Q: What chemical problem does this site pose for a binder?

A: The target, an L,D-transpeptidase family protein from Alphaproteobacteria, presents strands and loops where nonpolar side chains lie among arginines. A binder has to cover greasy surface while accommodating positive charges and exposed backbone. The structures here are models, and every effect on binding is a prediction drawn from them, not a measurement.

Q: These are the starting sequences.

Target: MKTQGGSPQQAPKIVVRSLSAGATRGVVSYGNLRFPCALGRTGRRSGKREGDGATPTGDFPLRSAYYRPDRLRRPQTRLSLTPLRPGDGWCDTTQDRNYNRPVRHPYPVSAEEMWRADGLYDLVVVMGYNDRPRVKGRGSAVFMHVARPGMLPTEGCVALARPHLERLLQAVKRNAVVSVRP

Binder: RTFTREYLEAVAREAIEDAYGDPSTTYESLRADYVELFSSDPEERAFAEEVFDRIWAEVQAAHQ

In silico complex, binder last:
């Protein structure tokens, strides 16, 4: 680390890489940790739009994490961690005032139901994509979450096998930034 | 193990198929990127090289 008379301010990075723009499989790295990950079904994209199936490129802070308290013990992490509840949702309706925000079900417009039967959100981390500020139509609900069996593509999230996501969350500092490379 | 043979094969096949016939991508450049992505020590490097070269040959043969 180079210094110029003071401590450098470098956020530690969770780096997401793959071999091509259209790749749906990649590697998540943090320090010495390296894990396989699944990416959006249309690869990575800098001009992401709602519903396009792409993982956005760029640098995104970690906001908060949630877990299923009925399915796993509280994960060890420095991140803000909240038990998920059955009515928790995430609004993906572009015209709604709560677009790309947590909501509670029942909700009058389209919102993800986060209490999933398939276990994808048994452990989930909100990335700061399109959230400060929000731009209508640029995409919502971009998370790090548990991968489907077979590492199948996501709709734009970054997915890891649950043991790998648990290990990553144990290691990350609160100020870590997810850096999805082009 | 962090990267199974099956995962490394799937990644290699996707990348090599995507690059097939693309003059801007060479065997050497794609291989270097793949190996850099999946190796952190000499043993992992040798494993990644073996997988890449085998899948490369398979894809070339399949397009003949």
């Amino acid at each position: 680390m180079k210094t110029q008379g003071g401590s450098p301010q470098q956020a530690p990075k969770i780096v997401v890489r793959s071999l091509s723009a259209g790749a749906t499989r990649g590697v998540v790295s943090y320090g010495n940790l390296r894990f396989p990950c699944a990416l959006g079904r249309t690869g990575r994209r800098s001009g992401k739009r709602e519903g396009d199936g792409a993982t956005p490129t760029g640098d995104f802070p970690l906001r908060s994490a949630y877990y299923r308290p009925d399915r796993l013990r509280r994960p060890q992490t420095r991140l803000s961690l909240t038990p998920l509840r059955p009515g928790d949702g995430w609004c993906d309706t572009t015209q709604d005032r709560n677009y790309n925000r947590p909501v509670r079900h029942p909700y009058p417009v389209s919102a993800e139901e986060m209490w999933r039967a398939d276990g994808l959100y048994d452990l989930v981390v909100v990335m700061g994509y399109n959230d400060r500020p929000r731009v209508k139509g640029r995409g919502s609900a971009v998370f790090m979450h548990v991968a489907r069996p077979g590492m199948l593509p996501t709709e734009g999230c970054v997915a890891l096998a649950r043991p790998h996501l648990e290990r990553l969350l144990q290691a990350v500092k609160r100020n870590a930034v997810v850096s999805v490379r082009p | 193990r962090t990267f199974t043979r099956e995962y490394l094969e799937a990644v290699a096949r996707e990348a090599i198929e995507d690059a097939y016939g693309d003059p801007s991508t060479t065997y050497e450049s794609l291989r270097a990127d793949y190996v850099e992505l999946f190796s952190s020590d000499p043993e992992e490097r040798a494993f990644a090289e073996e997988v890449f070269d085998r899948i490369w040959a398979e894809v070339q043969a399949a397009h003949q």

How do they fit together?

A: The three-helix minibinder uses its opening loop and helix 1 against the target's Arg25, Pro36 and their neighbors, and helix 2 against the target's Arg17, Leu19 and Val27. Helix 3 reaches the target's Arg34. Each variant carries mutations in the binder and is compared with the reference, the best design up to that point.

Q: With Glu14→Arg and Asp18→Met, does the binder hold onto the target any differently?

A: Yes, it is predicted to lose hold badly. In the reference, these helix 1 residues lie by a target loop, Glu14 against Ala23 and Asp18 grazing Ser20. The variant has no reliable placement, so its contacts are unknown. Removing two acids and adding an arginine may suit an arginine-rich site poorly.

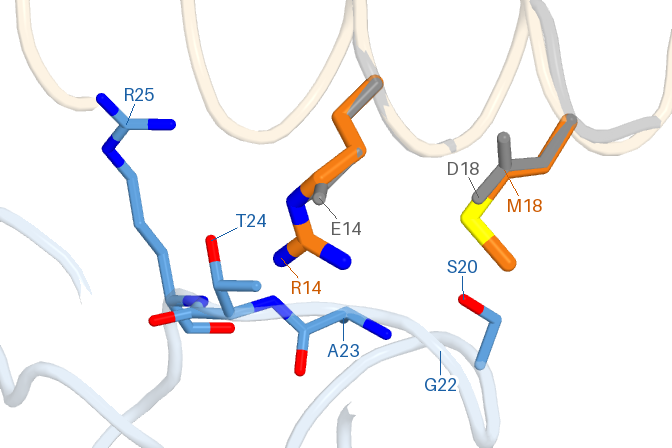
Glu14→Arg and Asp18→Met, overlaid on the reference pose near the target's Ser20, Ala23 and Arg25, with old side chains gray, new ones orange and target residues blue. Each close-up shows one of several predicted models, with close polar atoms joined by dashes; the discussion ignores those that don't recur across predictions.

Q: Do Phe3→Tyr and Glu44→Thr disrupt association with the target?

A: Yes, predicted association is disrupted. Phe3, in the opening loop, rests against the target's Val27, Arg34, Phe35 and Pro36, while tyrosine keeps only Val27 and Pro36. Its hydroxyl may fit this largely nonpolar patch poorly. Thr44 also gives up helix 3's salt bridge to the target's Arg34, so either mutation could be responsible.

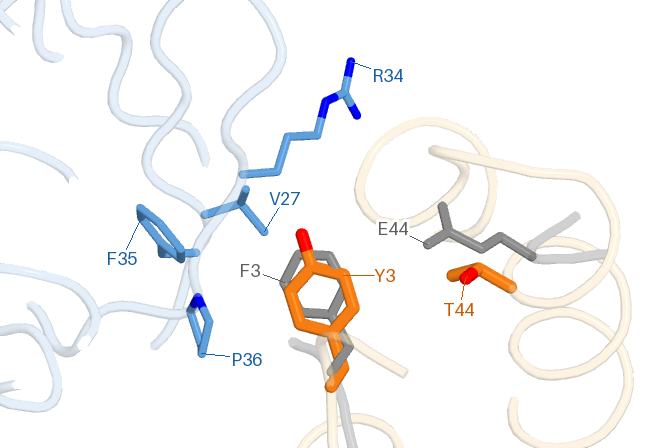
Phe3→Tyr and Glu44→Thr with the target's Val27, Arg34, Phe35 and Pro36.

Q: How is binding affected by Phe3→Leu and Phe38→Tyr?

A: Very negatively, the prediction says. Both original rings touch the target's Val27, and Phe38, in helix 2, makes a backbone hydrogen bond to its Arg34. No trustworthy arrangement emerges for the variant. Shrinking one ring and making the other more polar plausibly spoils a shared nonpolar cluster.

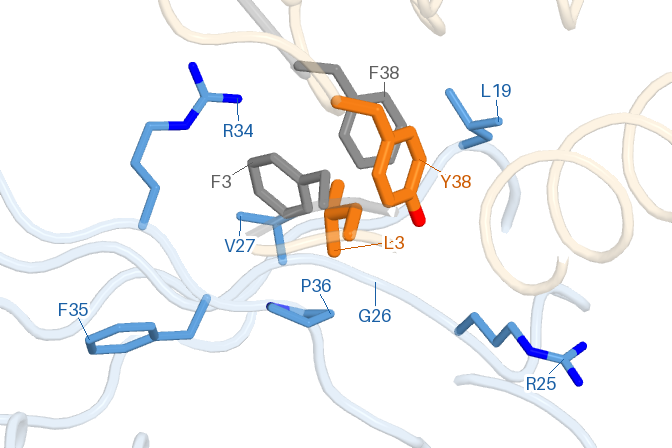
Phe3→Leu and Phe38→Tyr around the target's Val27, Arg34 and Pro36.

Q: If we swap in Tyr7→His and Ser40→Asp, does the hold change?

A: Yes, the modelled hold weakens. Tyr7, in helix 1, contacts the target's Arg25, Pro36 and Met151 and hydrogen-bonds to the backbone of Gly26 and Cys37. The smaller histidine loses Met151 and Cys37. Asp40, in the loop after helix 2, only skims the target's Arg34, where serine sat snugly, and the binder's Glu44 loses its salt bridge. An acid near an arginine does not guarantee pairing.

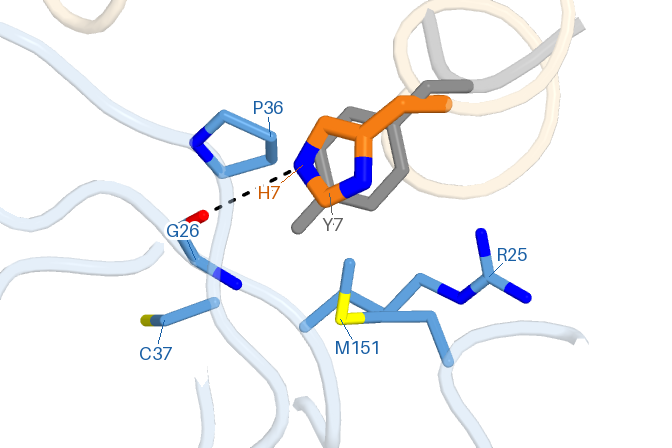
Tyr7→His with the target's Arg25, Gly26, Pro36, Cys37 and Met151.

Q: Do Leu37→Phe and Glu44→Gln disrupt association?

A: No, predicted association is about the same, and the reference stays. Leu37, in helix 2, nestles among the target's Arg17, Ser18, Leu19 and Val27. Phenylalanine keeps these, adding Gly26 and a backbone hydrogen bond to Arg34. Meanwhile, Gln44 forms no salt bridge, and the binder's Val11 and Phe38 lose nonpolar contacts. Gains and losses may cancel.

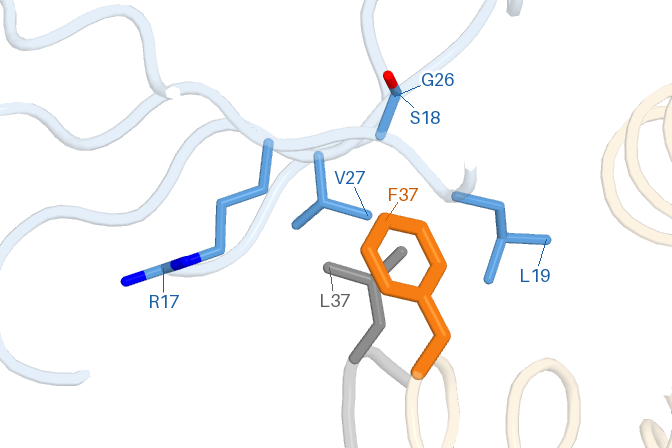
Leu37→Phe among the target's Arg17, Ser18, Leu19, Gly26 and Val27.

Q: How is binding affected by Asp33→Lys and Glu36→Asp, both in helix 2?

A: Positively, by prediction, and this variant becomes the reference. Asp36 keeps the salt bridge to the target's Arg17 and adds a backbone hydrogen bond to it, so the shorter acid may fit more closely. Lys33 merely brushes the target's Leu19, as aspartate did. The binder's Glu14 gains a hydrogen bond to the target's Thr24, but that also appears in weaker variants. Neither mutation can take sole credit.

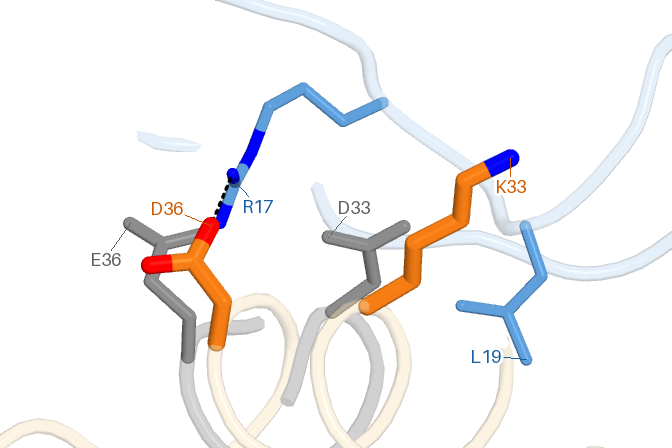
Glu36→Asp and Asp33→Lys beside the target's Arg17 and Leu19.

Q: Does the binder hold on any differently with Leu37→Asp and Ser39→Glu?

A: Yes, its predicted hold is far weaker. Asp37 forms a salt bridge with the target's Arg17 and still meets Val27, but abandons Ser18 and Leu19. In the following loop, Glu39 loses serine's faint contact with the target's Arg34. The new charge pair probably cannot repay the loss of leucine's nonpolar cover.

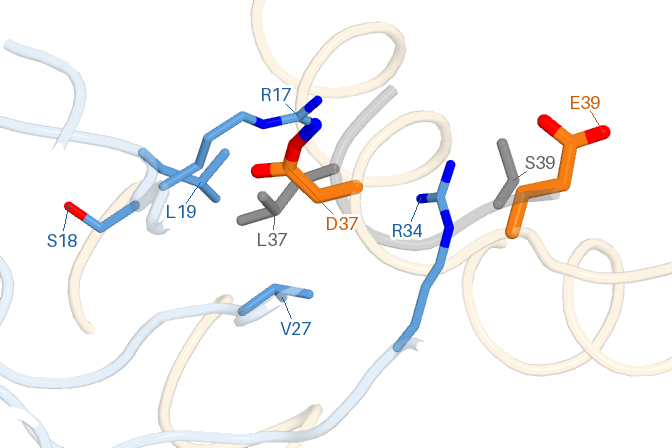
Leu37→Asp and Ser39→Glu near the target's Arg17, Leu19, Val27 and Arg34.

Q: Do Leu37→Trp and Phe38→Gln disrupt association?

A: Yes, severely, according to the prediction. Trp37 lies against the target's Leu19, Gly26 and Val27 but leaves Arg17 and Ser18, and the binder's Asp36 loses its salt bridge. Gln38 makes a backbone hydrogen bond to the target's Arg34 but gives up Val27. Tryptophan may be too bulky here, glutamine too polar, or both.

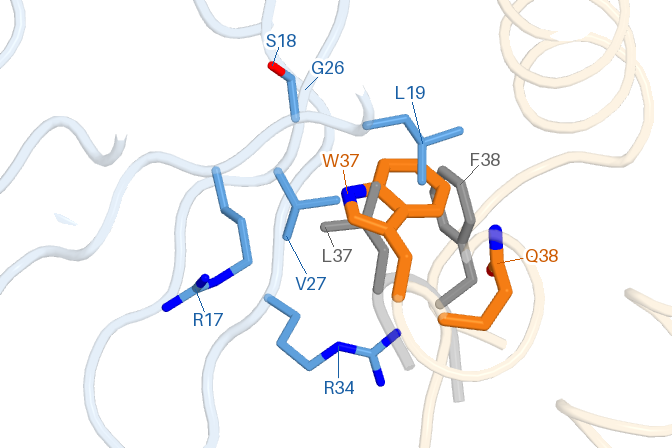
Leu37→Trp and Phe38→Gln with the target's Arg17, Leu19, Val27 and Arg34.

Q: How is binding affected by Thr2→Gln and Phe3→Glu?

A: Predicted binding falls sharply. Thr2 leans on the target's Arg34 in the reference, and Phe3 covers the patch from Val27 to Pro36. Neither replacement keeps a lasting contact, and the binder's Glu44 salt bridge goes too. Trading a ring for a charge likely leaves the opening loop without its anchor.

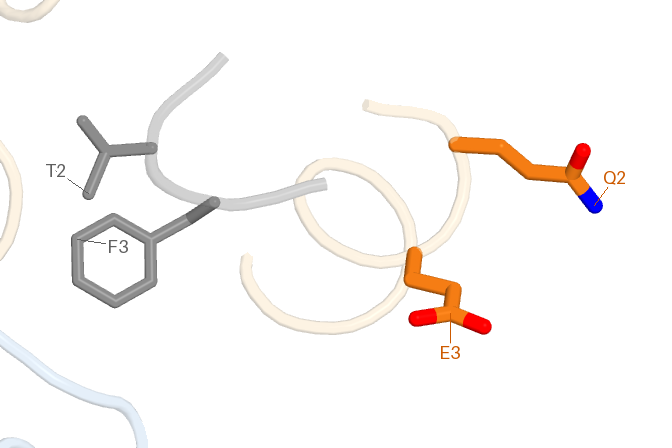
Phe3→Glu and Thr2→Gln, with the earlier binder overlaid on the new pose and no target residue close enough to draw.

Q: If we swap in Tyr7→Glu and Lys33→Leu, does the hold change?

A: Yes, it is expected to weaken greatly. Glu7 retains only the target's Pro36, losing Arg25, Met151 and the backbone hydrogen bonds. Leu33 just grazes the target's Leu19, as lysine did. The contacts point to position 7, where an acid seems a poor substitute for a broad ring, even beside an arginine.

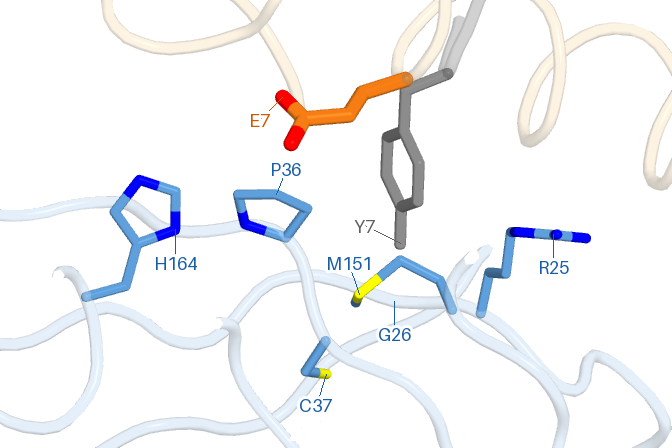
Tyr7→Glu near the target's Arg25, Pro36 and Met151.

Q: Do Ala10→Gln and Leu37→Ser disrupt association?

A: Yes, the computed disruption is large. Gln10, in helix 1, keeps alanine's contact with the target's Arg25 and adds a hydrogen bond. But Ser37 hardly reaches the surface leucine covered, and the binder's Asp36 and Glu44 lose their salt bridges. Serine is probably too small and polar to seat helix 2, which could mask any benefit from glutamine.

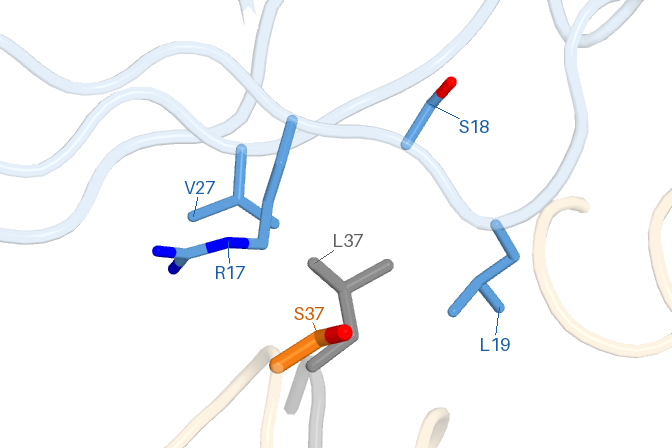
Leu37→Ser facing the target's Arg17, Ser18, Leu19 and Val27.

Q: How is binding affected by Tyr7→Phe and Asp18→Leu?

A: Positively, in the prediction, so both join the reference. Phe7 keeps the target's Arg25, Pro36 and Met151 while giving up tyrosine's hydrogen bonds, suggesting that the ring matters more than the hydroxyl. Leu18 settles against the target's Gly22, where aspartate only skimmed Ser20, and the binder's Glu14 and Lys33 draw closer to the target's Thr24 and Leu19, respectively. The gain could come from either mutation.

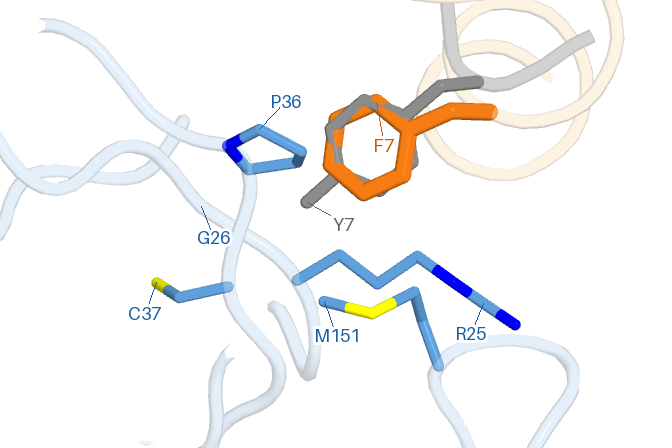
Tyr7→Phe with the target's Arg25, Gly26, Pro36, Cys37 and Met151.

Q: Does the binder hold on any differently with Ala15→Gly and Arg45→Ala?

A: Yes, it is predicted to hold on better, making this the new reference. The contacts explain little. Position 15, in helix 1, only brushes the target's Leu19 before and after, and position 45, in helix 3, has no stable contact either way. The binder's Leu30 now reaches that leucine, while Leu37 loses a backbone hydrogen bond. Glycine may make room, or removing a positive charge may help.

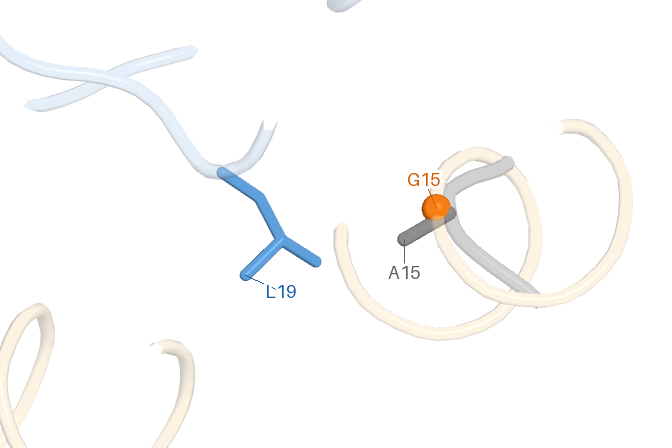
Ala15→Gly beside the target's Leu19.

Q: Do Leu30→Met and Glu44→Ser disrupt association?

A: Yes, modelled association is weaker. In helix 2, Met30 has only glancing contact with the target's Leu19, where leucine fitted closely. Ser44 cannot keep the salt bridge to the target's Arg34. Since an earlier variant loses that bridge without an overall penalty, it may not be the whole explanation.

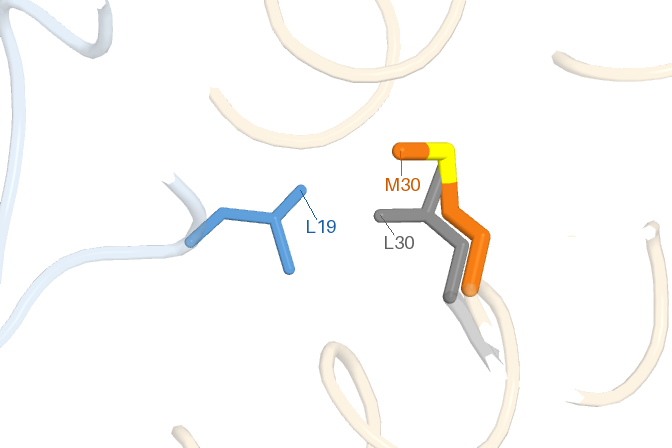
Leu30→Met beside the target's Leu19.

Q: How is binding affected by Glu14→Leu and Tyr34→Lys?

A: Very negatively, by prediction. The reference's Glu14 touches the target's Ala23 and hydrogen-bonds to Thr24, including its backbone, which leucine's side chain cannot do. Tyr34, in helix 2, covers the target's Leu19, an awkward neighbor for a charge. The variant cannot be placed with confidence, so these reasons are inferences.

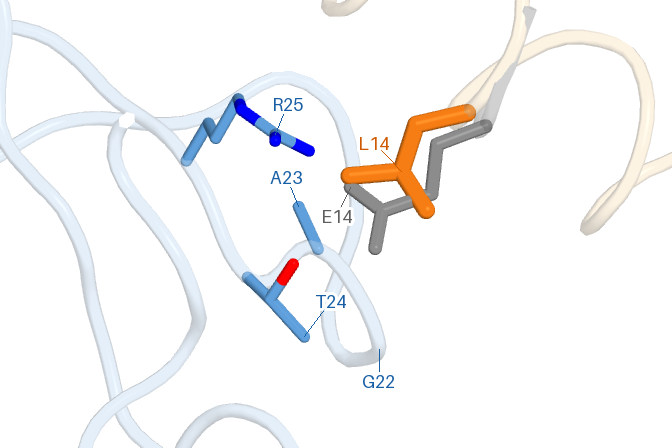
Glu14→Leu overlaid on the reference pose by the target's Gly22, Ala23, Thr24 and Arg25.

Q: If we swap in Leu30→Ser and Phe38→His, does the hold change?

A: Yes, the expected hold is far poorer. Leu30 and Phe38 cover the target's Leu19 and Val27, respectively, and both replacements are smaller and more polar. There is no dependable model of the new contacts, but weakening nonpolar anchors along helix 2 is a plausible cause.

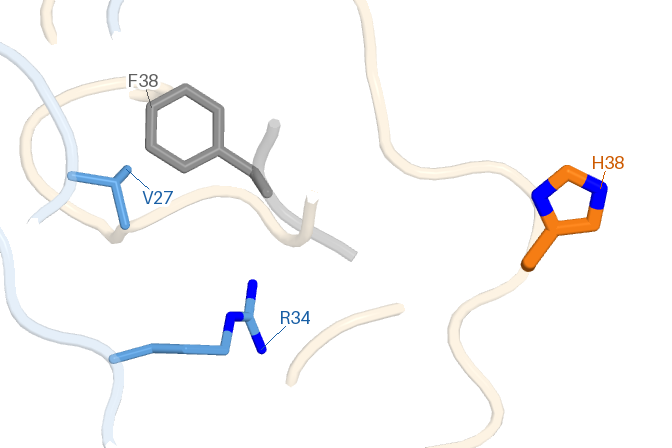
Phe38→His overlaid on the reference pose near the target's Val27 and Arg34.

Q: Do Phe3→Tyr and Gly15→Thr disrupt association?

A: Yes, predicted association suffers. Tyr3 again keeps the target's Val27 and Pro36 but loses Arg34 and Phe35. Thr15 presses against the target's Leu19, and the binder's Phe38 reaches it too, while Leu30 and Lys33 lose it. Threonine may crowd out better partners, though the tyrosine could also explain the decline.

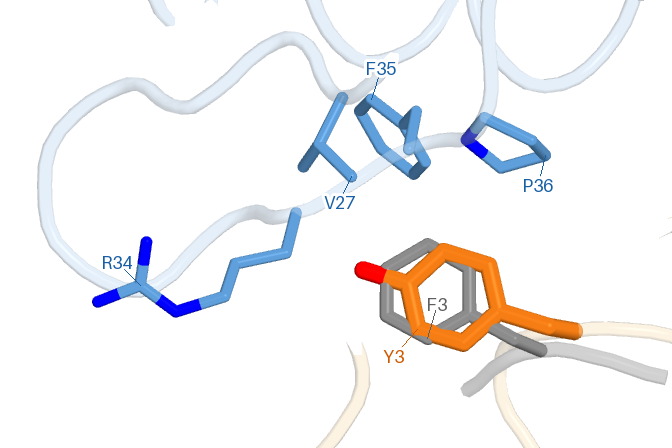
Phe3→Tyr with the target's Val27, Arg34, Phe35 and Pro36.

Q: Which design comes out best overall?

A: The one carrying Tyr7→Phe, Ala15→Gly, Asp18→Leu, Asp33→Lys, Glu36→Asp and Arg45→Ala. It is predicted to bind far better than the start, with a confidently modelled interface.

Final binder: RTFTREFLEAVAREGIELAYGDPSTTYESLRAKYVDLFSSDPEEAAFAEEVFDRIWAEVQAAHQ

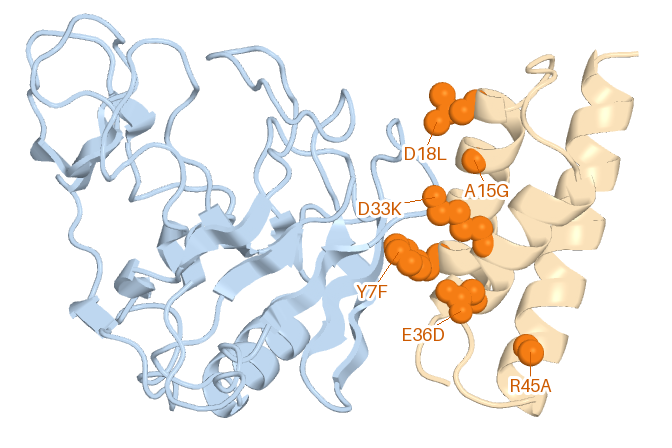
The final complex, with the target pale blue, the binder pale orange and side chains that differ from the start as orange spheres.

Q: What does this target want from a binder?

A: The predictions favor a nonpolar center with polar partners around it, though paired mutations leave individual contributions uncertain. Binder Phe3 and Phe38 share the target's Val27, and Phe7 lies across its Arg25, Pro36 and Met151. Binder position 37 suits leucine and appears to tolerate phenylalanine. The target's Leu19 is ringed by the binder's Val11, Leu30, Lys33, Tyr34 and Leu37, with a small residue favored at 15.

At the edges, the favored design pairs Asp36 with the target's Arg17, Glu14 with its Thr24, and Ser40 and Glu44 with its Arg34, while Leu18 rests on its Gly22. The predictions argue against charged or small polar residues at binder positions 3, 7 and 37, tyrosine at 3, tryptophan at 37 and more polar replacements for Phe38. Above all, they discourage giving up nonpolar cover to place an acid beside an arginine.